Designing a minibinder for a Chlorellaceae hypoxanthine phosphoribosyltransferase

The surface covered by this binder was a patch of loops and short helical stretches on hypoxanthine phosphoribosyltransferase, a purine salvage enzyme, from the algal family Chlorellaceae. It mixed basic, acidic and aromatic side chains. The binder had 63 residues, arranged as an N-terminal loop followed by two helices. All structures and binding effects described here were computed, and none was observed in an experiment.

Target sequence: MVTQRAASLHADIGEVLLTPETIAQRVGELGRELAGDYADKRPLVVGTLKGAVVFMADLVRAIEPVPAGLSLEFIRASSYGAGTVSSGKVALGGTLAAADIAGRHVLLVEDIVDSGRTAVALVDHFKAAGAASVKMASLLSKPARRTCAYKPEYLCFEVEDKFVVGYGLDFDEQYRSLPYVGVLRPELYTGFE

Starting binder: YERPRQELKSEKDAKDSIKLKIYQINKVLKGEAGLSPEDEIEELEILIDDIQNAIDFIKKERQ

Modelled complex:
């Protein structure tokens, strides 16, 4: 039998950093913490597309008991970074207007925070739109860069500075569906060796 | 406030770190890192420091 080249997403992963079980346990813990912290705040939970979609879906369902008036929205990170601040408008990928933000307790949901500059810009944007509070929940944090000290108020895991994929995190729109967080083999993003 | 240094466990880990930093340098140079022009320089300096740390690890492992 001639062995043909097989495409397998799992074969592209050199190391599993966070198993599905480890992630589920930590998301459950964080969900309970958020339920307490937001019990009377009618939180507006805002996820950044597309990377945060898996984490946000699991996290929101783990917020038990659910705060009355909890609502969900999404933004696109590319829309946010492409001069959106200069226009004074929030990304339209959820029809999220300043009036929808004003007076709300906003919980931003991210898949990973590495430099903190994007996180600070998002926090400042929602504060400028009139949010009563703005905090961030992130699945992952990489080692902080020198230029920003922002740390998410709610963090699931710190990870080493490696190319991580899975549980919503991608490379070229691949690997998002992996049920774990793993390290992508270097030959896949270098094209060599 | 100092950036935590990556803990390297082997020469392979150090080489893989260098490969990642090269990828990240290319993203910065292509304007694909989402950074202002001022932040691009600082990022390149950080990435170069990370590569030097990996080289230093390899030197120590080969002693």
């Amino acid at each position: 039998m001639v062995t043909q080249r097989a495409a397998s997403l799992h074969a592209d992963i050199g190391e599993v950093l966070l198993t599905p079980e480890t992630i589920a346990q930590r998301v459950g813990e964080l969900g309970r913490e958020l339920a307490g912290d937001y019990a009377d705040k009618r939180p507006l939970v805002v996820g950044t597309l597309k990377g945060a979609v898996v984490f946000m879906a699991d996290l929101v369902r783990a917020i038990e008991p659910v705060p009355a008036g909890l609502s969900l929205e999404f933004i696109r990170a590319s829309s946010y970074g492409a001069g959106t601040v200069s226009s004074g408008k929030v990304a339209l990928g959820g029809t999220l207007a300043a009036a929808d933000i004003a007076g709300r307790h906003v919980l931003l949901v991210e898949d990973i925070v590495d430099s903190g500059r994007t996180a600070v810009a998002l926090v400042d944007h929602f504060k400028a739109a009139g949010a009563a509070s703005v905090k961030m929940a992130s699945l992952l944090s990489k080692p902080a860069r020198r230029t920003c000290a922002y740390k998410p108020e709610y963090l699931c895991f710190e990870v080493e500075d490696k190319f991580v994929v899975g549980y919503g995190l991608d490379f070229d729109e691949q690997y998002r569906s992996l049920p774990y967080v793993g390290v992508l083999r270097p030959e896949l993003y270098t094209g060599f060796e | 406030y100092e950036r935590p240094r990556q803990e390297l466990k082997s020469e392979k880990d150090a080489k893989d770190s260098i490969k990642l930093k090269i990828y990240q340098i290319n993203k910065v140079l292509k304007g694909e890192a989402g950074l202002s022009p001022e932040d691009e320089i600082e990022e390149l300096e950080i990435l170069i420091d990370d590569i030097q740390n990996a080289i230093d690890f390899i030197k120590k492992e080969r002693q």

In the starting model, the binder's first helix lay against the target's Phe163, Phe171, Pro186 and Tyr189, while acidic residues on its second helix paired with the target's Arg117 and Arg145. Each mutant was compared with the baseline, meaning the best design up to that point. All changes were in the binder, and any residue numbered above 63 belongs to the target.

1. Pro4→Val/Glu43→Gln was inferior to the starting design by the score. In the N-terminal loop, Pro4 had only grazed the target's Pro143. Val4 instead lay against Val159 and made a backbone hydrogen bond with Glu158 as the binder shifted. On the second helix, neutral Gln43 gave up the salt bridge to Arg145. The new loop contacts apparently did not make up for what was lost.

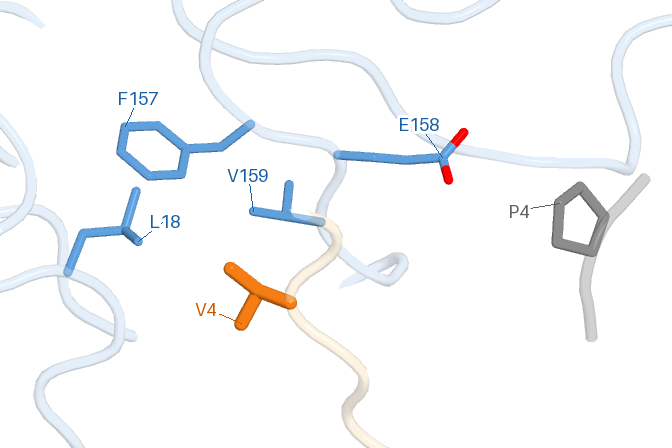
Pro4→Val near target Phe157, Glu158 and Val159, with the old binder laid onto the new pose, the old side chain gray, the new one orange and target residues blue. Dashes in these pictures mark polar contacts in a single prediction; some don't hold up in repeat predictions, and the text doesn't count them.

2. Gln6→Asn/Lys9→Tyr left the score essentially unchanged, and the baseline stayed. Gln6 in the loop had rested on the target's Asp161, which the shorter asparagine hardly reached. Tyr9 brushed Glu160, where the lysine had made no lasting contact. The pose moved, but neither new side chain found a firm partner.

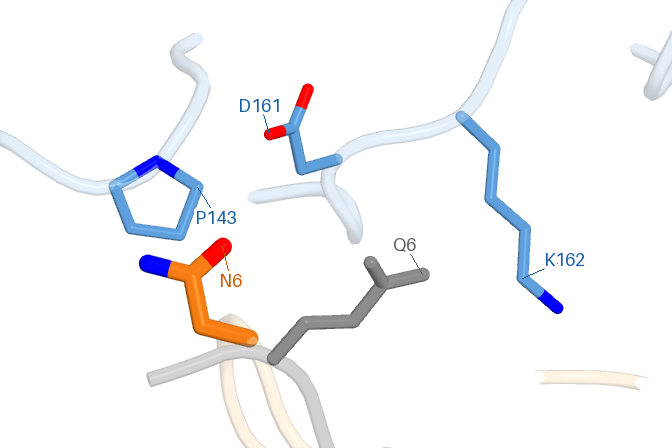
Gln6→Asn beside target Pro143, Asp161 and Lys162.

3. Tyr1→Gln/Asp16→Arg proved far inferior by the score. Tyr1 had lightly touched the target's Arg146, and Asp16 on the first helix had sat against Pro186. The mutant could not be placed on the target with confidence, so there were no reliable new contacts to explain the drop.

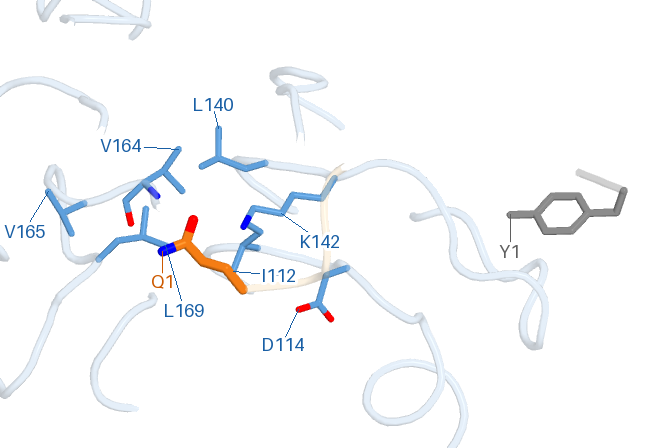
Tyr1→Gln, with the mutant laid onto the earlier design's pose and target residues including Asp114, Leu140 and Lys142 drawn.

4. Lys19→Leu/Leu20→Tyr was far superior by the score and became the baseline. Both positions lay on the first helix. Leu19 kept the lysine's contacts with the target's Pro186 and Thr190. Tyr20 preserved the leucine's packing against Lys162, Phe163 and Tyr189, and added a contact with Asp161 and a hydrogen bond to Lys142. A ring tipped with a hydroxyl plausibly suited this partly aromatic, partly charged site, although the two changes were not tested separately.

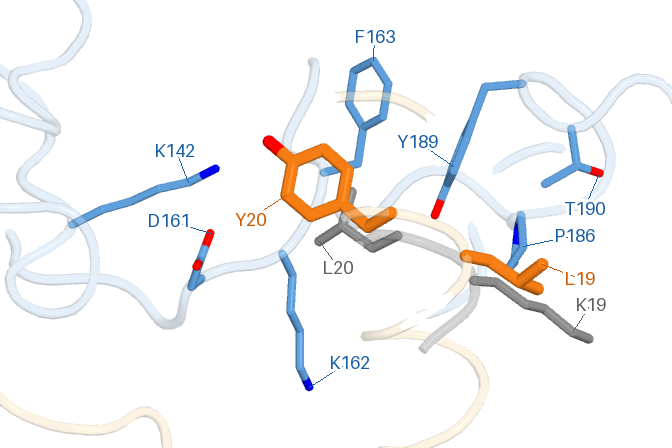
Lys19→Leu/Leu20→Tyr with target Lys142, Asp161, Lys162, Phe163, Pro186, Tyr189 and Thr190.

5. Arg5→Gln/Asp50→Glu came out inferior by the score. The loop lost a faint contact between position 5 and the target's Ala144, while binder Arg3 gained one with Arg146. On the second helix, Glu50 behaved like the aspartate, pairing with Arg145 while sitting near the like-charged Asp161. These small differences offered no clear explanation.

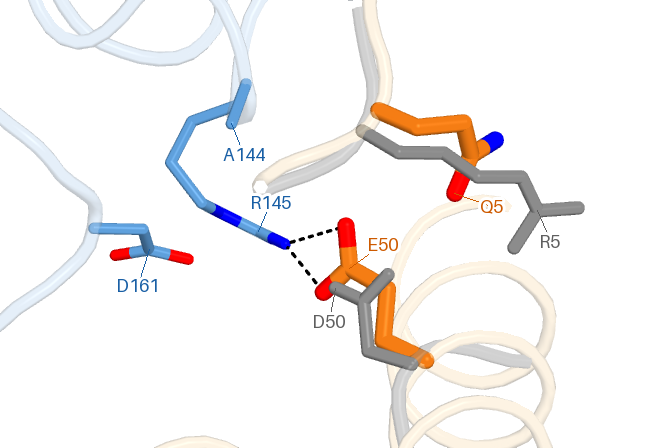
Arg5→Gln/Asp50→Glu near target Ala144, Arg145 and Asp161.

6. With Tyr20→Ala/Asp39→Glu, the design was far inferior by the score. Alanine reached only the target's Tyr189, forfeiting the hydrogen bond to Lys142 and the packing against Asp161, Lys162 and Phe163. On the second helix, Glu39 touched Ser86 and Arg117 but lacked the aspartate's salt bridge to that arginine. Removing the ring was the likelier cause, given how much surface it had covered.

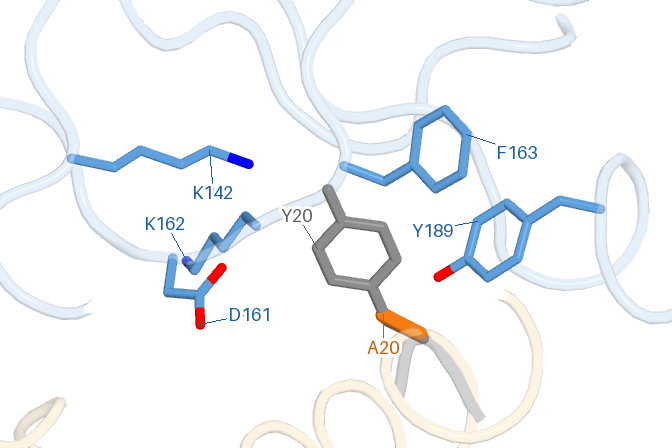
Tyr20→Ala with target Lys142, Asp161, Lys162, Phe163 and Tyr189.

7. Tyr23→Trp/Asp39→Met scored about level with the baseline and was not kept. On the first helix, tryptophan met the same target aromatics as tyrosine: Phe163, Phe171 and Tyr189. Met39 lay against Arg117 with no charge to pair with it, and binder Asp50 lost its salt bridge to Arg145. Either those bridges were dispensable here or better packing offset their loss.

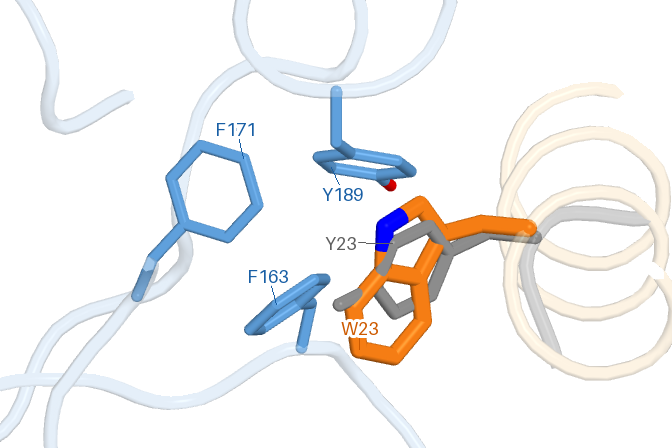
Tyr23→Trp against target Phe163, Phe171 and Tyr189.

8. Arg3→Asp/Asp39→Tyr was inferior by the score. Arg3 had hydrogen bonded to the backbone of the target's Ala144, whereas the short aspartate made no lasting contact. Tyr39 leaned on Arg117 without a salt bridge, and the pose shifted. Because the previous mutant had tolerated losing that bridge, the missing loop hydrogen bond was a reasonable suspect.

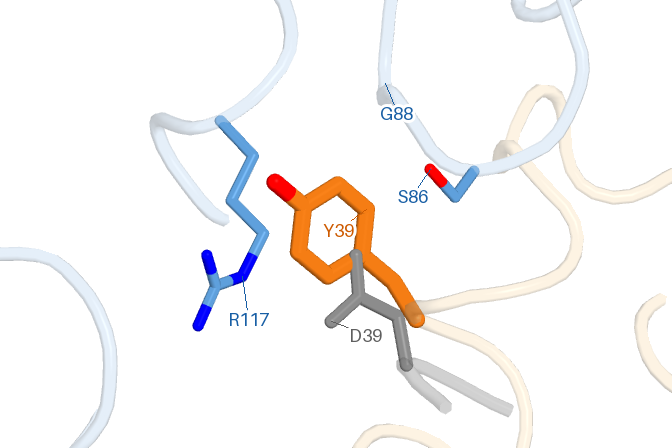
Asp39→Tyr near target Ser86, Gly88 and Arg117.

9. Pro4→Ala/Ser17→Tyr was far superior by the score, and both changes were carried into the baseline. Ala4 sat against the target's Pro143, as the proline had. On the first helix, Ser17 had made no lasting contact, but tyrosine was long enough to lie against Asp161 and hydrogen bond to it. Elsewhere, binder Arg3 gained contact with Arg146 and Ile46 with Thr147, while Leu19 left Pro186. The tyrosine supplied the obvious new interaction, though removing proline's backbone constraint may also have helped the loop settle.

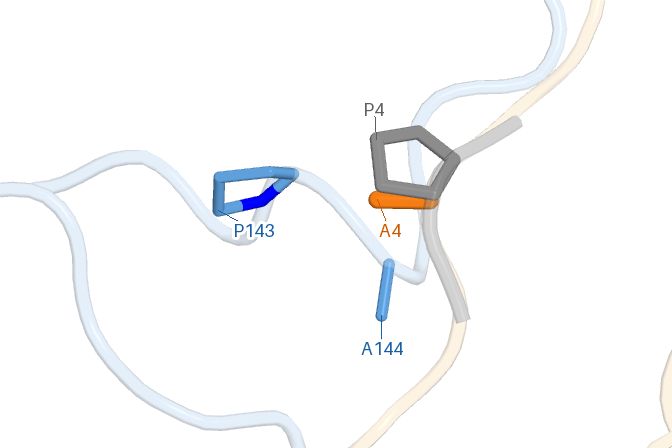
Pro4→Ala beside target Pro143 and Ala144.

10. Arg3→Glu/Leu19→Glu turned out far inferior by the score. Glu19 still touched the target's Thr190, but Glu3 lost both the hydrogen bond to Ala144 and the packing on Arg146. The pose shifted, and binder Tyr1 came away from Thr147, Cys148 and Ala149. An acid might have seemed a natural fit near Arg145 and Arg146, yet glutamate, like aspartate before it, could not donate arginine's hydrogen bond to a backbone carbonyl.

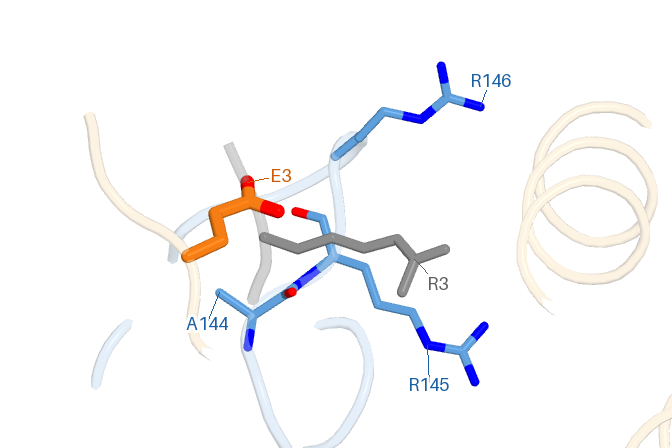
Arg3→Glu near target Ala144, Arg145 and Arg146, with the old binder laid onto the new pose.

11. For Tyr1→Ala/Gln6→Asn, the result was far inferior by the score. In this baseline, Tyr1 lay along the target from Arg146 to Ala149, and Gln6 rested on Glu160 and Asp161, hydrogen bonding to the latter's backbone. Ala1 held nothing, and Asn6 only skimmed Glu160. As the pose moved, binder Arg3 lost its hold and Lys9 lost a salt bridge to Glu160, suggesting that the loop's contacts supported one another.

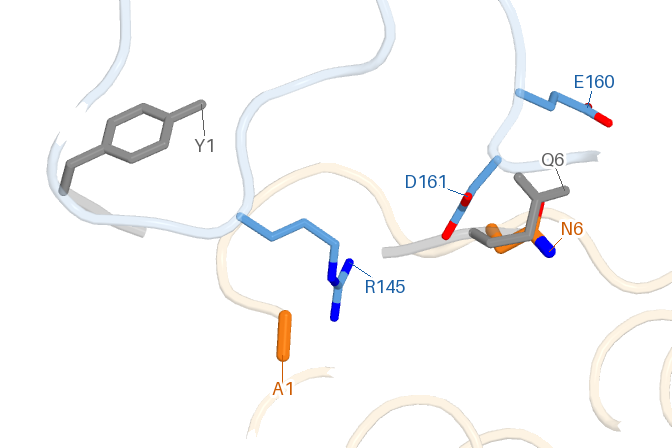
Tyr1→Ala/Gln6→Asn with target Arg145, Glu160 and Asp161, the old binder laid onto the new pose.

12. Gln6→His/Tyr20→Phe gave a design far inferior by the score. Phenylalanine kept all of the tyrosine's packing partners but, lacking a hydroxyl, could not hydrogen bond to the target's Lys142. His6 made no lasting contact, and binder Tyr1 slipped off Thr147, Cys148 and Ala149 in a shifted pose. Either lost hydrogen bond could have contributed.

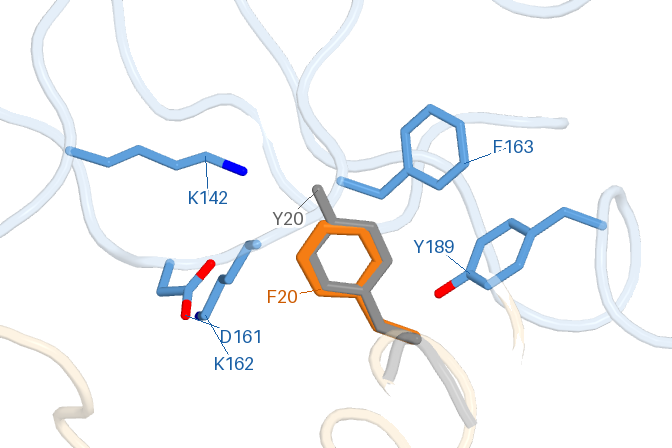
Tyr20→Phe with target Lys142, Asp161, Lys162, Phe163 and Tyr189.

13. Tyr20→Glu/Glu43→Lys was far inferior by the score, and no dependable pose emerged. The changes removed the ring that had covered the target's Phe163 and Tyr189 and reversed a charge that had paired with both Arg117 and Arg145. Lost packing and repulsion from the arginines were both plausible causes, but there were no trustworthy contacts to confirm either.

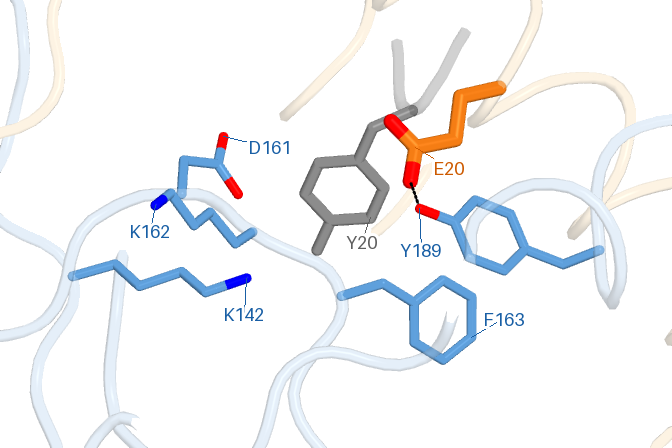
Tyr20→Glu with target Lys142, Asp161, Lys162, Phe163 and Tyr189.

14. By the score, Ala33→Ser/Leu35→Tyr was far inferior to the baseline. Both positions lay in the loop between the helices. Position 33 stayed clear of the target, and position 35 traded a glancing contact with Arg117 for one with Ser115. Farther away, binder Tyr1 lost Cys148 and Ala149, and Arg3 lost its hydrogen bond to Ala144. The local contacts did not account for so large an effect.

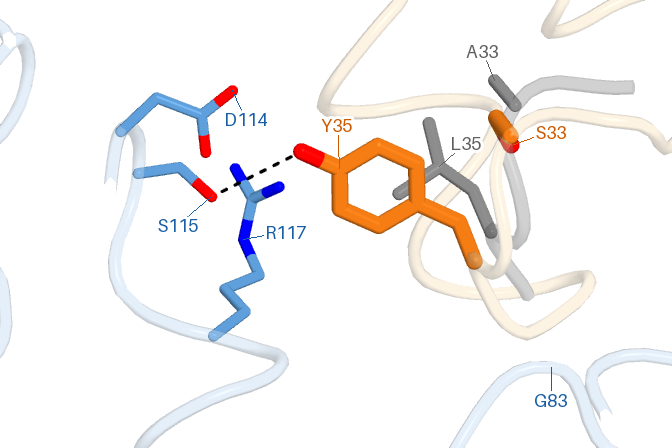
Ala33→Ser/Leu35→Tyr near target Gly83, Asp114, Ser115 and Arg117.

15. Arg3→Thr/Ala33→Leu was inferior by the score. Threonine only grazed the target's Ala144 and Arg146, without the backbone hydrogen bond, and binder Lys9 lost its salt bridge to Glu160. Leu33 picked up just a faint contact with Ser79. As with the acidic replacements, position 3 seemed to miss arginine's reach.

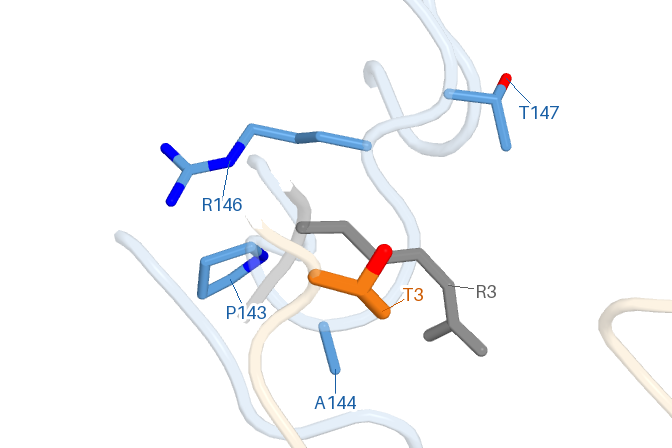
Arg3→Thr beside target Pro143, Ala144, Arg146 and Thr147.

16. Tyr1→Phe/Ala4→Pro ranked as inferior by the score. Of the four target residues under Tyr1, phenylalanine kept only Thr147. The restored proline touched Pro143 as alanine had, and binder Leu19 regained Pro186. The missing hydroxyl or the stiffer backbone may have changed how the N-terminus lay.

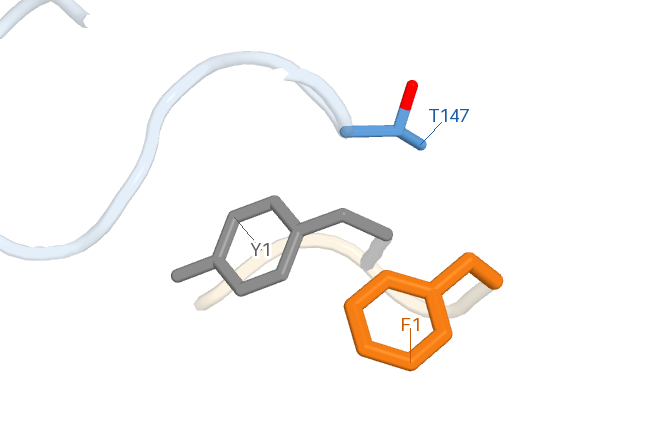
Tyr1→Phe at target Thr147, with the old binder laid onto the new pose.

17. Ala4→Pro/Tyr17→His was inferior by the score as well. Histidine still lay against the target's Asp161 and hydrogen bonded to its backbone. Pro4 kept the contact with Pro143, but binder Arg3 lost its packing on Arg146. Both mutants that restored proline fell behind, which hinted that alanine mattered, although each carried a second change.

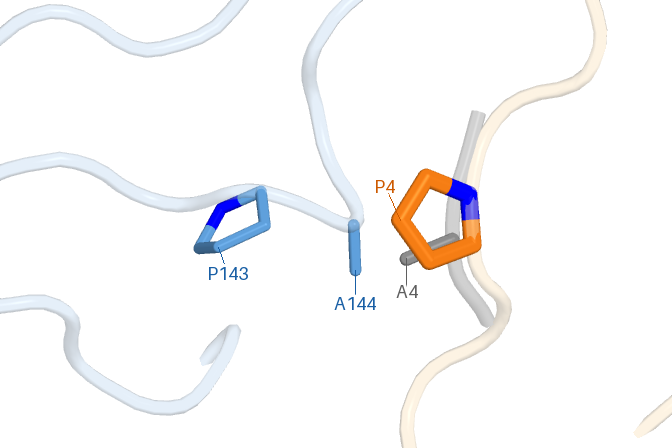
Ala4→Pro next to target Pro143 and Ala144.

18. Tyr1→Arg/Leu35→Tyr was far inferior by the score. Arg1 retained only the target's Thr147 from the stretch that tyrosine had covered. Tyr35 now lay against Arg117 and hydrogen bonded to Arg145, while binder Asp50 lost its salt bridge to Arg145. Both mutants containing Tyr35 did poorly, and both lost contacts at position 1, so the two effects could not be separated.

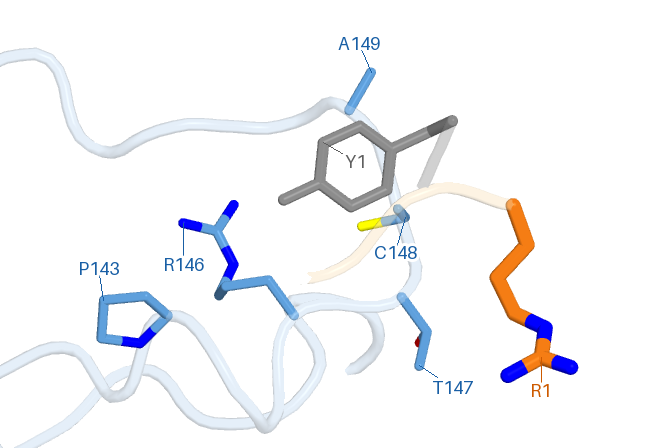
Tyr1→Arg with target Pro143, Arg146, Thr147, Cys148 and Ala149.

The best design overall was mutant 9, carrying Pro4→Ala/Ser17→Tyr/Lys19→Leu/Leu20→Tyr. It was far superior to the start by the score, and its interface was predicted with confidence.

Final binder: YERARQELKSEKDAKDYILYKIYQINKVLKGEAGLSPEDEIEELEILIDDIQNAIDFIKKERQ

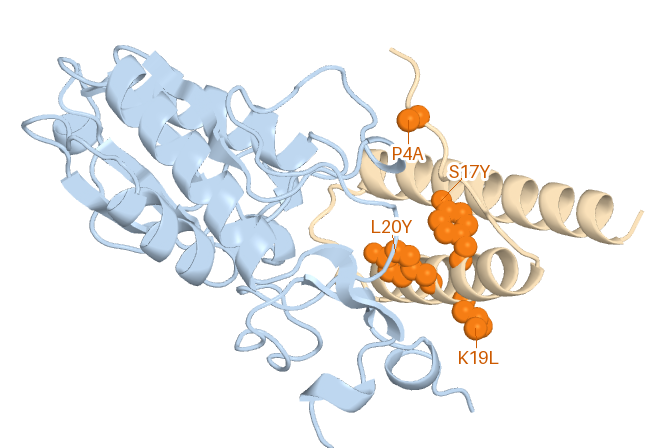
The final complex, with the target pale blue, the binder pale orange and the side chains that differ from the start shown as orange spheres.

Since every mutant carried two changes, the preferences at single positions remained inferences. On the binder's first helix, the predictions favored aromatic residues: Tyr17 against the target's Asp161, Tyr20 spanning Phe163 and Tyr189 while hydrogen bonding to Lys142, and tyrosine or possibly tryptophan at position 23 against Phe163, Phe171 and Tyr189. Leu19 accompanied them at Thr190, and Lys21 paired with Asp161.

In the N-terminal loop, they favored Tyr1 along the target's Arg146 to Ala149, a small Ala4 at Pro143, and the long hydrogen bond donors Arg3 and Gln6 reaching the backbone of Ala144 and Asp161. On the second helix, the acidic Glu42, Glu43 and Asp50 met Arg117 and Arg145, while position 39 looked more tolerant.

The predictions argued against replacing Tyr1, Arg3 or Tyr20, removing the negative charge at position 43, restoring Pro4, or putting tyrosine at position 35. The best predicted binding came from broad aromatic packing and well-placed hydrogen bonds, with acidic side chains facing the target's Arg117 and Arg145.